The starting design was an 87-residue minibinder against a VRR-NUC domain-containing protein, modelled with its helix against the target's N-terminal region and its sheet across a neighbouring helical surface.

Target sequence: MLRFTEDEFKAFSASRKAGKKRKNKADPILALAPVKEPSPHAVALAALAKNPDLRKGNQEHYEQVIIFDFFERKYPEIYDLLHATPNGGKRTKATAGKMKAEGQKKGYPDMSLDLPRGVYHGMRLELKEPEGKGPSAEQIEWMHRLRAQGYYVVLAYGAEQAITAILEYVNLPKHHSIDHILNESKWFSLNKK

Starting binder sequence: DLVRDDQRKIEKGGLEYWAVQILQKNLDRLDDISEFVAATILKKTGIRDLYIFFFKESDDPDDLSKSELVLILYVRDDGRALYEKVN

Folding the sequences together gives this model.
Amino acid sequence: MLRFTEDEFKAFSASRKAGKKRKNKADPILALAPVKEPSPHAVALAALAKNPDLRKGNQEHYEQVIIFDFFERKYPEIYDLLHATPNGGKRTKATAGKMKAEGQKKGYPDMSLDLPRGVYHGMRLELKEPEGKGPSAEQIEWMHRLRAQGYYVVLAYGAEQAITAILEYVNLPKHHSIDHILNESKWFSLNKK
Amino acid sequence: DLVRDDQRKIEKGGLEYWAVQILQKNLDRLDDISEFVAATILKKTGIRDLYIFFFKESDDPDDLSKSELVLILYVRDDGRALYEKVN
């Protein structure tokens, strides 16, 4: 258990001041730098830390927040090309008629990575919560369509699987393919019935 | 003490973080105290790539659910921290 006492804080503050006055003083362990705007992903994760019950009924949402937070922090070049599908698996208040008239279709994957790698034109990812149900018939149809068009298509249960799959894809050498089918029993081997 | 040193970890997905409650009387020193808290965690644990979320002390010190988030601090792999004040 860590302690944060006034005496320890005073000693820390005195040590920091001494280090600033002497260029050759031991480097500080930590240096702070402000950012202009809070990350929306970090804010959502802080809310979850405050109230873990927010996951109830929203598990997939927070798994997706974790994925985007991870790439924003660690791989901004991937983050810039990673896009969440509007209405592709997210709750909205749009009417079904207006959405269909605008061309939105049920079951499109939750995320797109518009970065070609290996033999693929890009990556498409369907996200489920870690112990969630499998994909719907519409989601399976979309995954098959996109795979037939040369996209790398993944079904991932939870942020850990999704992050691992994206990193594997991004590191794929030119002209290579990925020969495993993540969660194959849930989508790739269509029943013949 | 300057803070309440509660630790919380988001389950699933691999994210680790620390949740810290700042005593009401210490909010005017938030920047300096947050630096001390983060440096202490880094020194004692060696953990990097870490969020530290700072909340106002709640009326129930064992219940964060009604606390207000006041600072998000992220400790990078190089040991530098970025911080964002929250209104």
């Amino acid at each position: 258990m860590l302690r944060f006492t006034e005496d320890e804080f005073k000693a820390f503050s005195a040590s920091r001041k001494a280090g600033k006055k002497r260029k050759n003083k031991a480097d500080p362990i930590l240096a702070l730098a402000p950012v202009k705007e809070p990350s929306p992903h970090a804010v959502a994760l802080a809310a979850l830390a405050k109230n873990p019950d927010l996951r109830k009924g929203n598990q997939e949402h927070y798994e997706q927040v974790i994925i985007f937070d991870f790439f924003e922090r660690k791989y901004p070049e991937i983050y810039d090309l990673l896009h969440a599908t509007p209405n592709g698996g997210k709750r909205t208040k749009a009417t079904a008629g207006k959405m269909k008239a605008e061309g939105q279709k049920k079951g499109y994957p939750d995320m797109s990575l518009d970065l070609p790698r290996g033999v693929y034109h890009g990556m498409r990812l369907e996200l489920k919560e870690p112990e969630g149900k499998g994909p719907s018939a519409e989601q399976i149809e979309w995954m098959h369509r996109l795979r037939a068009q040369g996209y790398y298509v993944v079904l991932a249960y939870g942020a850990e699987q999704a992050i691992t799959a994206i990193l594997e894809y991004v590191n794929l050498p030119k002209h290579h393919s990925i020969d495993h089918i993540l969660n194959e029993s849930k989508w790739f081997s269509l029943n013949k019935k | 003490d300057l803070v309440r040193d509660d630790q919380r970890k988001i389950e699933k997905g691999g994210l680790e973080y620390w949740a810290v409650q700042i005593l009401q009387k210490n909010l005017d020193r938030l920047d300096d105290i947050s630096e001390f808290v983060a440096a202490t965690i880094l020194k004692k644990t060696g953990i990097r790539d870490l969020y530290i979320f700072f909340f106002k002390e709640s009326d129930d010190p064992d219940d964060l659910s009604k606390s207000e988030l006041v600072l998000i601090l992220y400790v990078r792999d190089d040991g530098r921290a970025l911080y964002e004040k929250v209104n």

Binder F36, V37, T40 and I41 gathered around target F4, with F36 also reaching target F9 and F12. On the sheet, binder Y51, F53, F55 and I72 covered the target helix running from A42 to K50. All structures, and all judgements of whether a swap helped or hurt binding, were computed rather than measured.

Our calculations indicated that E35Q with K44G was roughly neutral toward complex formation, and the starting design was retained. In the binder helix, Q35 stayed against target F12 and L32 and replaced the salt bridge to target R16 with a hydrogen bond. G44 gave up most of the lysine's contact with target L2. Neither original interaction appeared essential.

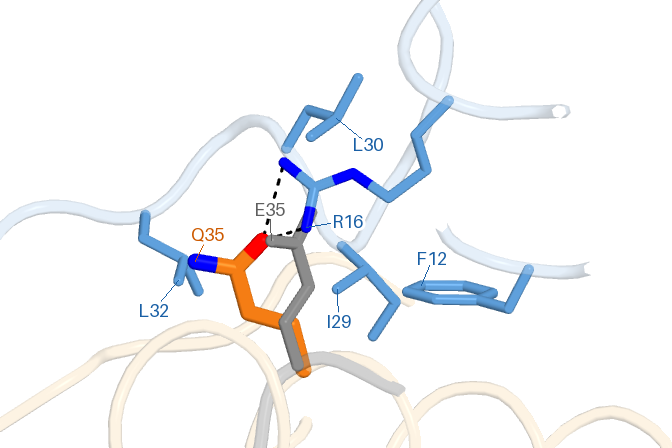
E35Q is shown with the old side chain in gray, the new one in orange, and target F12, R16 and L32 in blue. The close-ups each come from a single predicted structure, whose polar contacts are dashed; the text goes by what most predictions agree on, which may be fewer bonds.

R29M with S65Y was expected to leave affinity about the same, and neither was kept. Binder loop residue 29 traded a salt bridge with target E6 for nonpolar contact with target F9, while Y65 reached target N51 where serine had only grazed target K50. The gains may have offset the loss.

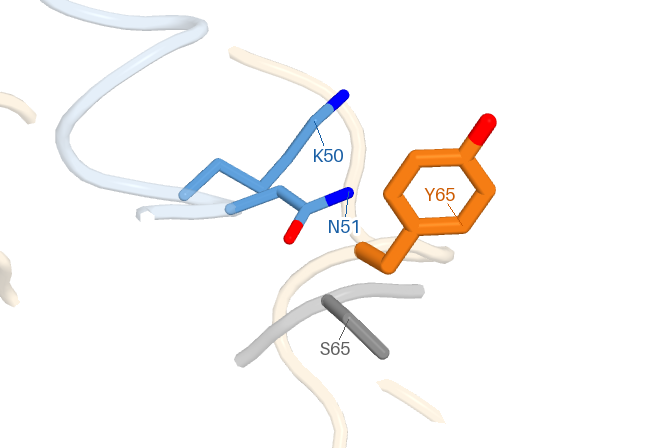
S65Y is shown beside target K50 and N51.

A39D with Y74F seemed binding-neutral in the model and was not carried forward. Binder D39 still met target F12 but no longer target L30. Binder F74 lay against target R73 as the tyrosine had, suggesting that the ring sufficed for this contact.

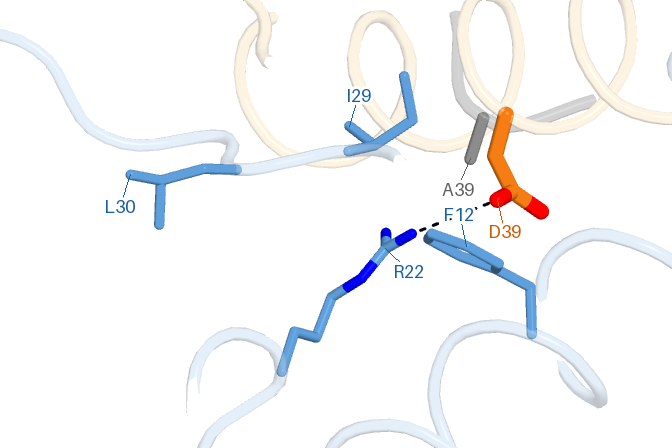
A39D is shown with target F12, R22, I29 and L30.

With V37S and F53I, predicted affinity worsened greatly. Binder V37 had touched target F4, and binder F53 had covered target L45, A46 and A49. The variant could not be placed reliably on the target. Both swaps removed nonpolar surface, from different parts of the interface, so either could have been responsible.

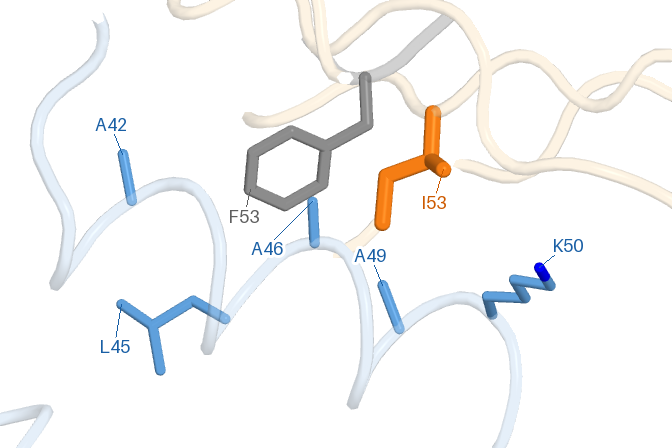
F53I is laid onto the earlier design's pose near target L45, A46 and A49.

The binder bearing Y83L was predicted to underperform the best design so far by a wide margin. Binder Y83 had rested on target L32, A33 and P34, with backbone hydrogen bonds to target A33 and V35. No dependable pose emerged for the variant. Leucine can make the same backbone bonds, so the loss probably lay in the side chain, whose ring may have steadied this strand against the target loop.

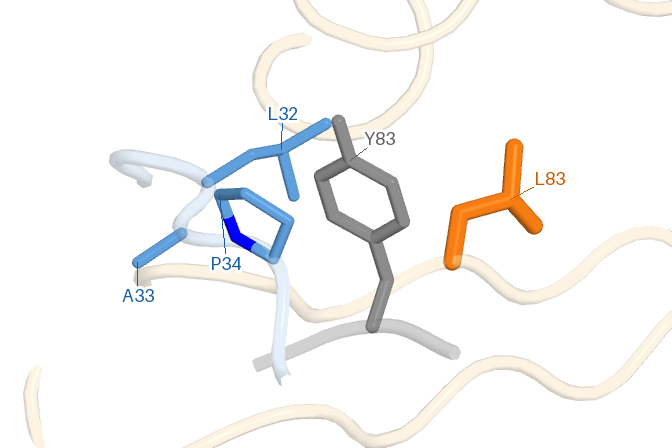
Y83L is laid onto the earlier design's pose beside target L32, A33 and P34.

Versus the best design so far, the variant with D6N, L15M, Y51F and L82K was predicted to be the stronger binder, and all four swaps were carried forward. Binder D6 had lacked a steady partner, whereas N6 touched target M1, L2 and F4 and hydrogen-bonded to the target L2 backbone. Binder residue 15 moved from target L45 to F70, an aromatic partner that suits flexible methionine. Binder F51 stayed against target D69 and R73, losing the hydrogen bond to D69 and the contact with target A42, and binder K82 met target L32. No swap could be credited individually.

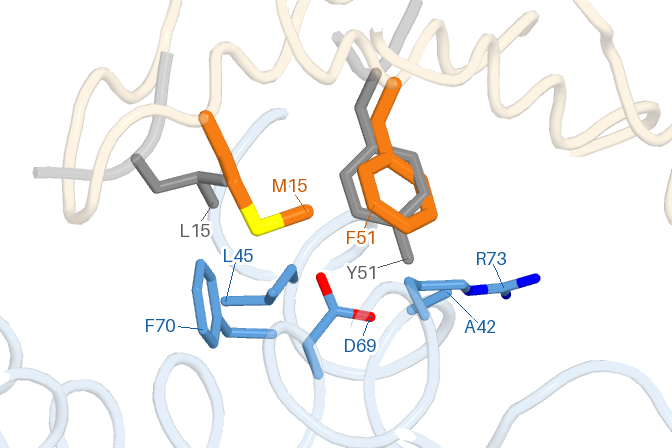
Y51F and L15M are shown with target L45, D69, F70 and R73.

Our calculations indicated that K12H, F51G, F55M and I72M together strongly disfavored complex formation. Binder residue 12 exchanged a salt bridge with target E63 for a hydrogen bond to target R55, and G51 had no side chain to reach target D69 and R73. Binder M55 kept target K50 but lost A46, while M72 kept target A42 but lost V43. Thinner coverage by the sheet was a plausible cause.

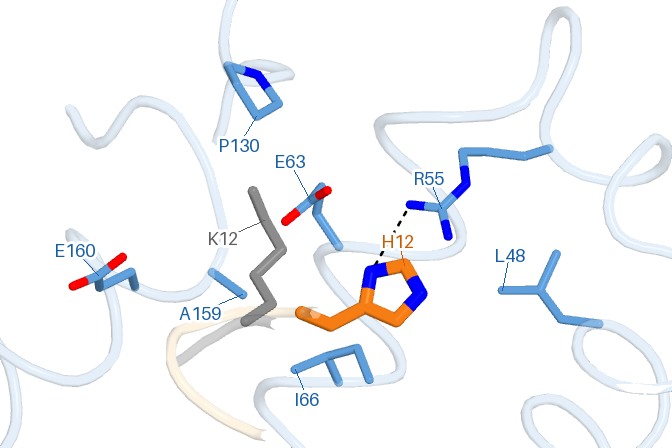
K12H is shown among target R55, E63, I66 and E160.

I72R alone was expected to lower affinity sharply. The binder's isoleucine had sat against target A42 and V43, and the variant's position on the target was uncertain. This small nonpolar patch probably could not accommodate a long, charged side chain.

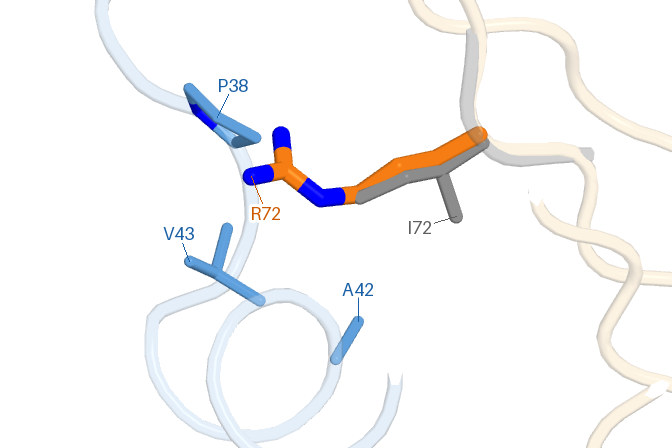
I72R is laid onto the earlier design's pose near target P38, A42 and V43.

I47A seemed to help binding in the model and joined the best design so far. This binder loop residue made no steady target contact as either isoleucine or alanine. Elsewhere, binder Q7 gained a hydrogen bond to the target L2 backbone, binder I10 and A19 reached target P52 and A49, respectively, and binder D1 and N6 lost some contacts. The effect was presumably indirect, and the contacts did not establish its cause.

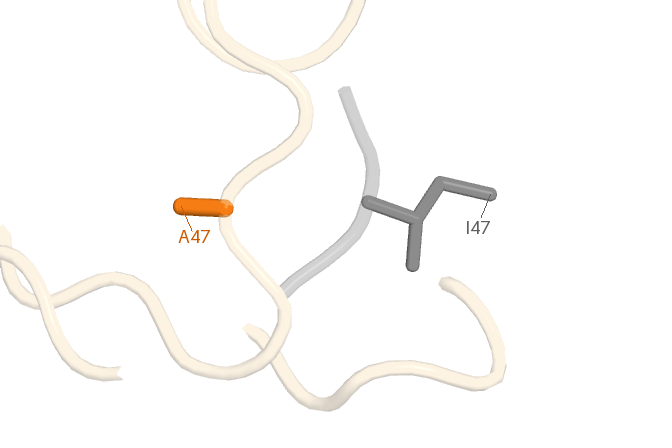
I47A is shown with the old binder laid onto the new pose.

With D1E, L73K, Y83W and E84D, computed affinity fell steeply. Binder E1 and D84 preserved salt bridges to target R3 and R73 but lost contact with target F4 and V35, respectively. Binder residue 83 shifted from target I29 and A31 to L30, and binder residue 73 still had no steady partner. Preserving the charge pairs was not enough, although the damaging swap could not be identified.

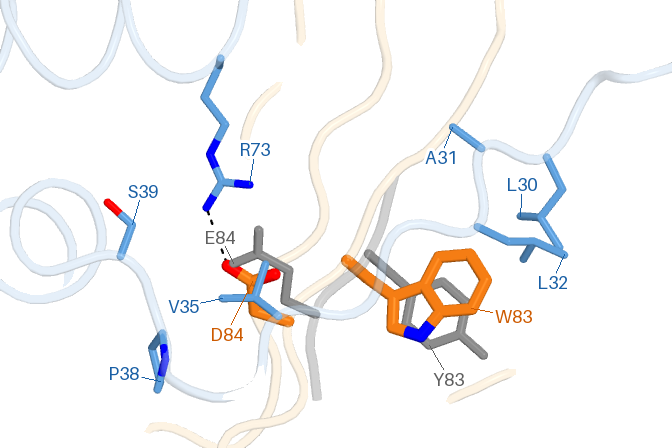
E84D and Y83W are shown with target L30, A31, V35 and R73.

The binder bearing F55W was predicted to fall far short of the best design so far. Tryptophan met target A46 and K50 just as phenylalanine had, but binder M15 lost target F70, binder F53 lost target A42, and binder S67 lost its backbone hydrogen bond to target K50. The larger ring may have pushed the surrounding interface out of register.

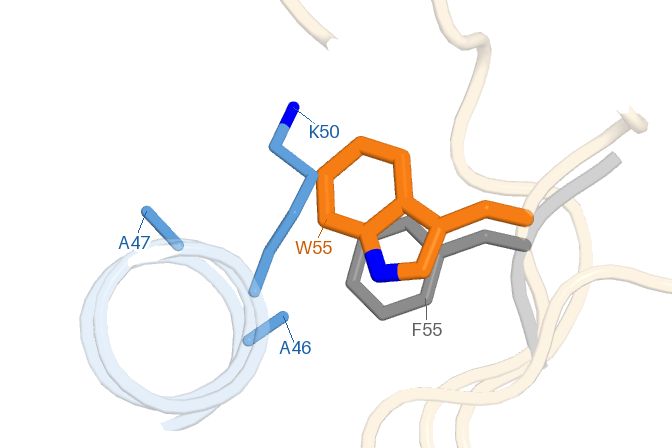
F55W is shown beside target A46, A47 and K50.

Versus the best design so far, the variant with G13L and I72R was modelled as a much weaker binder, with no trustworthy pose. Binder G13 had made a backbone hydrogen bond to target E160, and binder I72 had contacted target A42. Because I72R had already been damaging alone, it could account for the result, leaving the effect of G13L unknown.

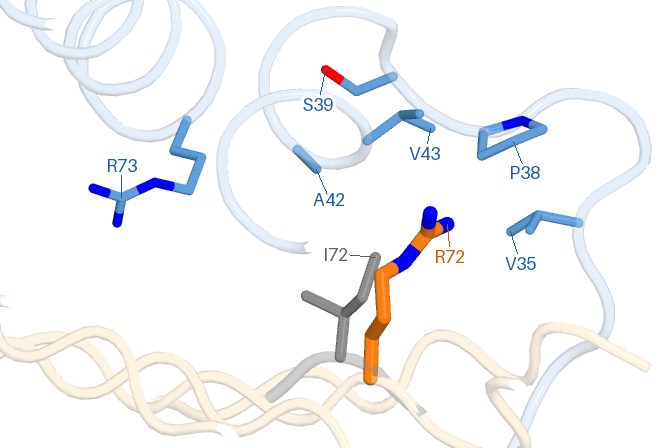
I72R is shown with target P38, A42, V43 and R73.

Our calculations indicated that R29A, V37L, G79A and R80Q together heavily disfavored complex formation. Binder R29 had paired with target E6 and binder V37 had met target F4, while G79 and R80 had only brushed the target loop around P28. The new complex was too uncertain to interpret. A lost salt bridge or a poorer fit at target F4 could have contributed.

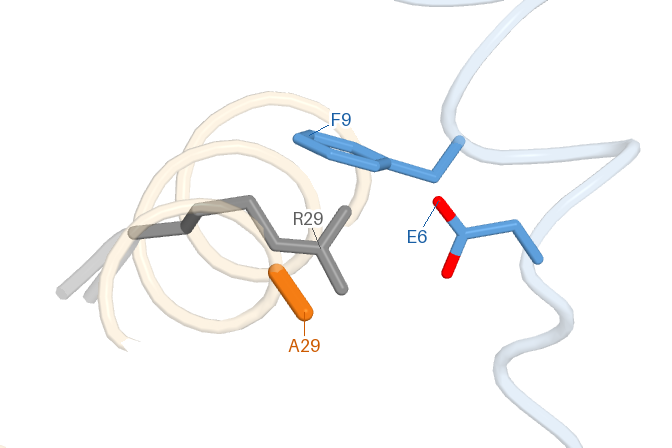
R29A is laid onto the earlier design's pose near target E6 and F9.

K9R, F53L, L64F and A81L in combination were expected to reduce affinity greatly, and gave no reliable placement. Binder F53 had spanned target A42, L45, A46 and A49. Binder L64 had held target K50, A81 had touched target I29, and K9 had skimmed target A49. Both designs that made residue 53 aliphatic fared badly, consistent with a broad ring suiting this alanine-rich surface, though neither isolated that swap.

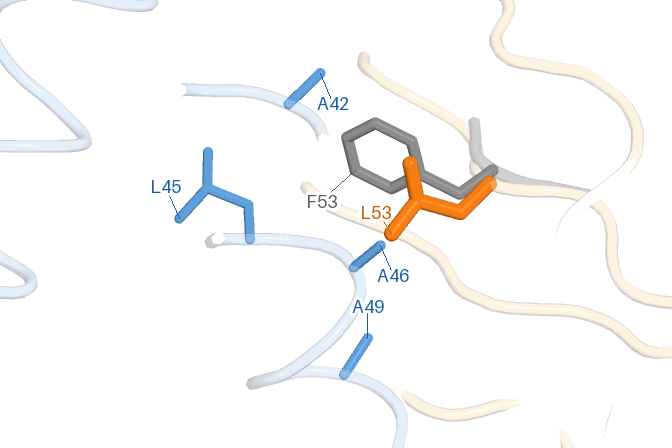
F53L is shown against target A42, L45, A46 and A49.

F36Y with L73G appeared to strengthen modelled binding, and both were carried forward. Binder Y36 kept the ring's contacts with target F4, E8, F9 and F12 and added a hydrogen bond to E8. Binder residue 73 had no steady target contact before or after. Elsewhere, binder M15 gained target I66 and I163, while binder Y83 lost target I29, among other shifts. A hydroxyl beside a glutamate offered a reasonable explanation, but L73G may also have contributed.

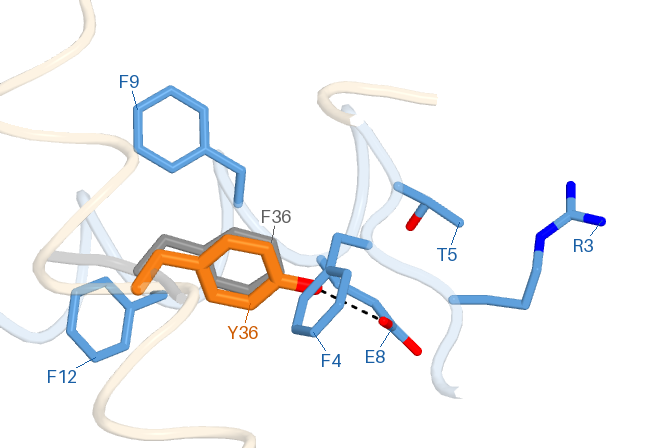
F36Y is shown among target F4, E8, F9 and F12.

With R29L, F51L, I72L and K82R, predicted affinity dropped markedly and the pose shifted. Binder L29 lost the salt bridge to target E6 and only grazed target F9. The other three positions lost their steady target partners: D69, F70 and R73 for residue 51, A42 for residue 72, and the R73 backbone for residue 82. Side-chain shape may have mattered on the sheet, since remaining hydrophobic did not preserve the contacts at 51 and 72.

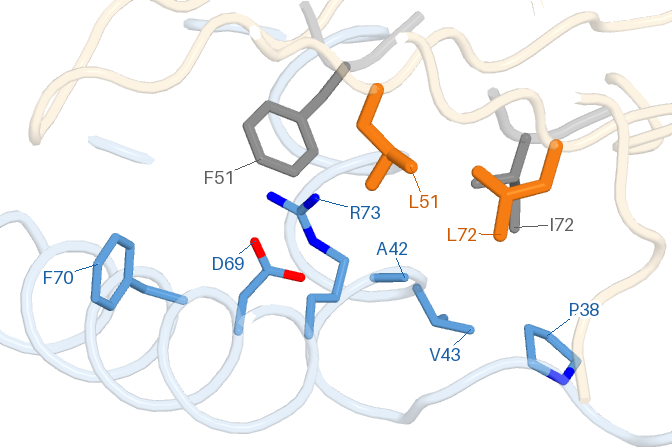
F51L and I72L are shown with target A42, D69, F70 and R73.

The binder bearing R29Y was predicted to perform far worse than the best design so far. Tyrosine could not reproduce the salt bridge to target E6, and no convincing pose was found. Lost charge may not be the whole explanation, because methionine had been tolerated here alongside S65Y. A rigid ring may have fitted less well than a flexible chain, or this later binder may have relied more on the bridge.

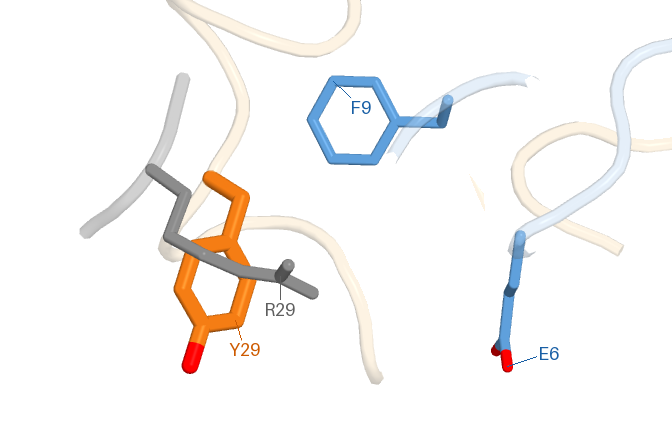
R29Y is shown beside target E6 and F9.

Versus the best design so far, the variant with V3L and T40P was computed to be much the weaker binder. Both original binder residues had contacted target F4, and the variant could not be positioned with confidence. Proline lacks the backbone NH that a helix uses for hydrogen bonding and probably distorted the binder helix, although its effect was not separated from that of V3L.

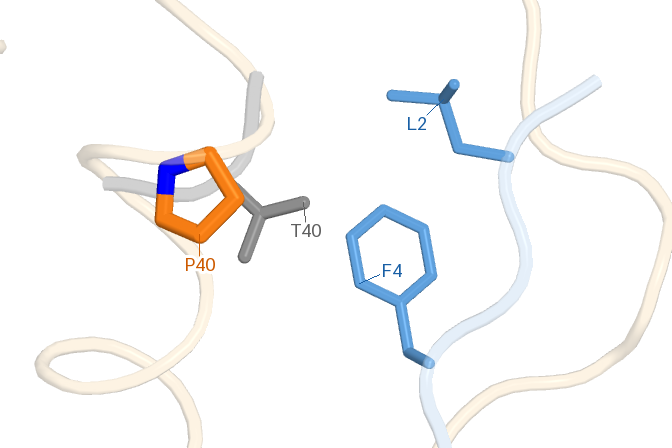
T40P is laid onto the earlier design's pose near target L2 and F4.

The best design overall carried D6N, L15M, F36Y, I47A, Y51F, L73G and L82K. It was predicted to bind far better than the starting design, and its interface was modelled with confidence.

Final binder sequence: DLVRDNQRKIEKGGMEYWAVQILQKNLDRLDDISEYVAATILKKTGARDLFIFFFKESDDPDDLSKSELVLIGYVRDDGRAKYEKVN

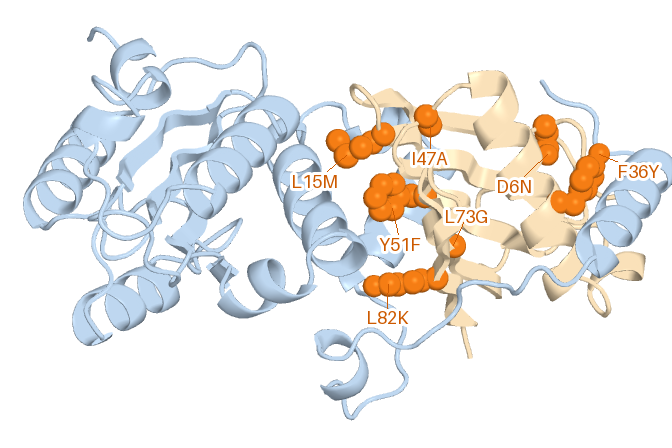
The final complex is shown with the target in pale blue, the binder in pale orange, and side chains that differ from the start as orange spheres.

The predictions favored a binder that covered two largely nonpolar surfaces. At target F4, F9 and F12, they favored an intact binder helix with an aromatic residue at 36, tyrosine in the best design, where it also hydrogen-bonded to target E8. Binder V3, V37, T40 and I41 completed the fit around target F4. On the target helices, they favored phenylalanines at binder 53 and 55 over the A42 to K50 stretch, an aromatic ring at binder 51 against target D69, F70 and R73, and a compact hydrophobic residue at binder 72 against target A42. Binder M15 extended this surface to target I66, F70 and I163. Around the edges, binder R29, K12, D49 and E84 paired with the opposite charges of target E6, E63, K74 and R73, respectively.

Binder positions 35, 39, 44, 65 and 74 tolerated the swaps tried, and alanine was favored at 47 despite making no steady target contact. The clearest things to avoid, each tested alone, were arginine at 72, tryptophan at 55, tyrosine at 29 and, at least in the starting design, leucine at 83. Combined swaps argued less directly against removing the rings at 51 and 53 or placing proline in the binder helix.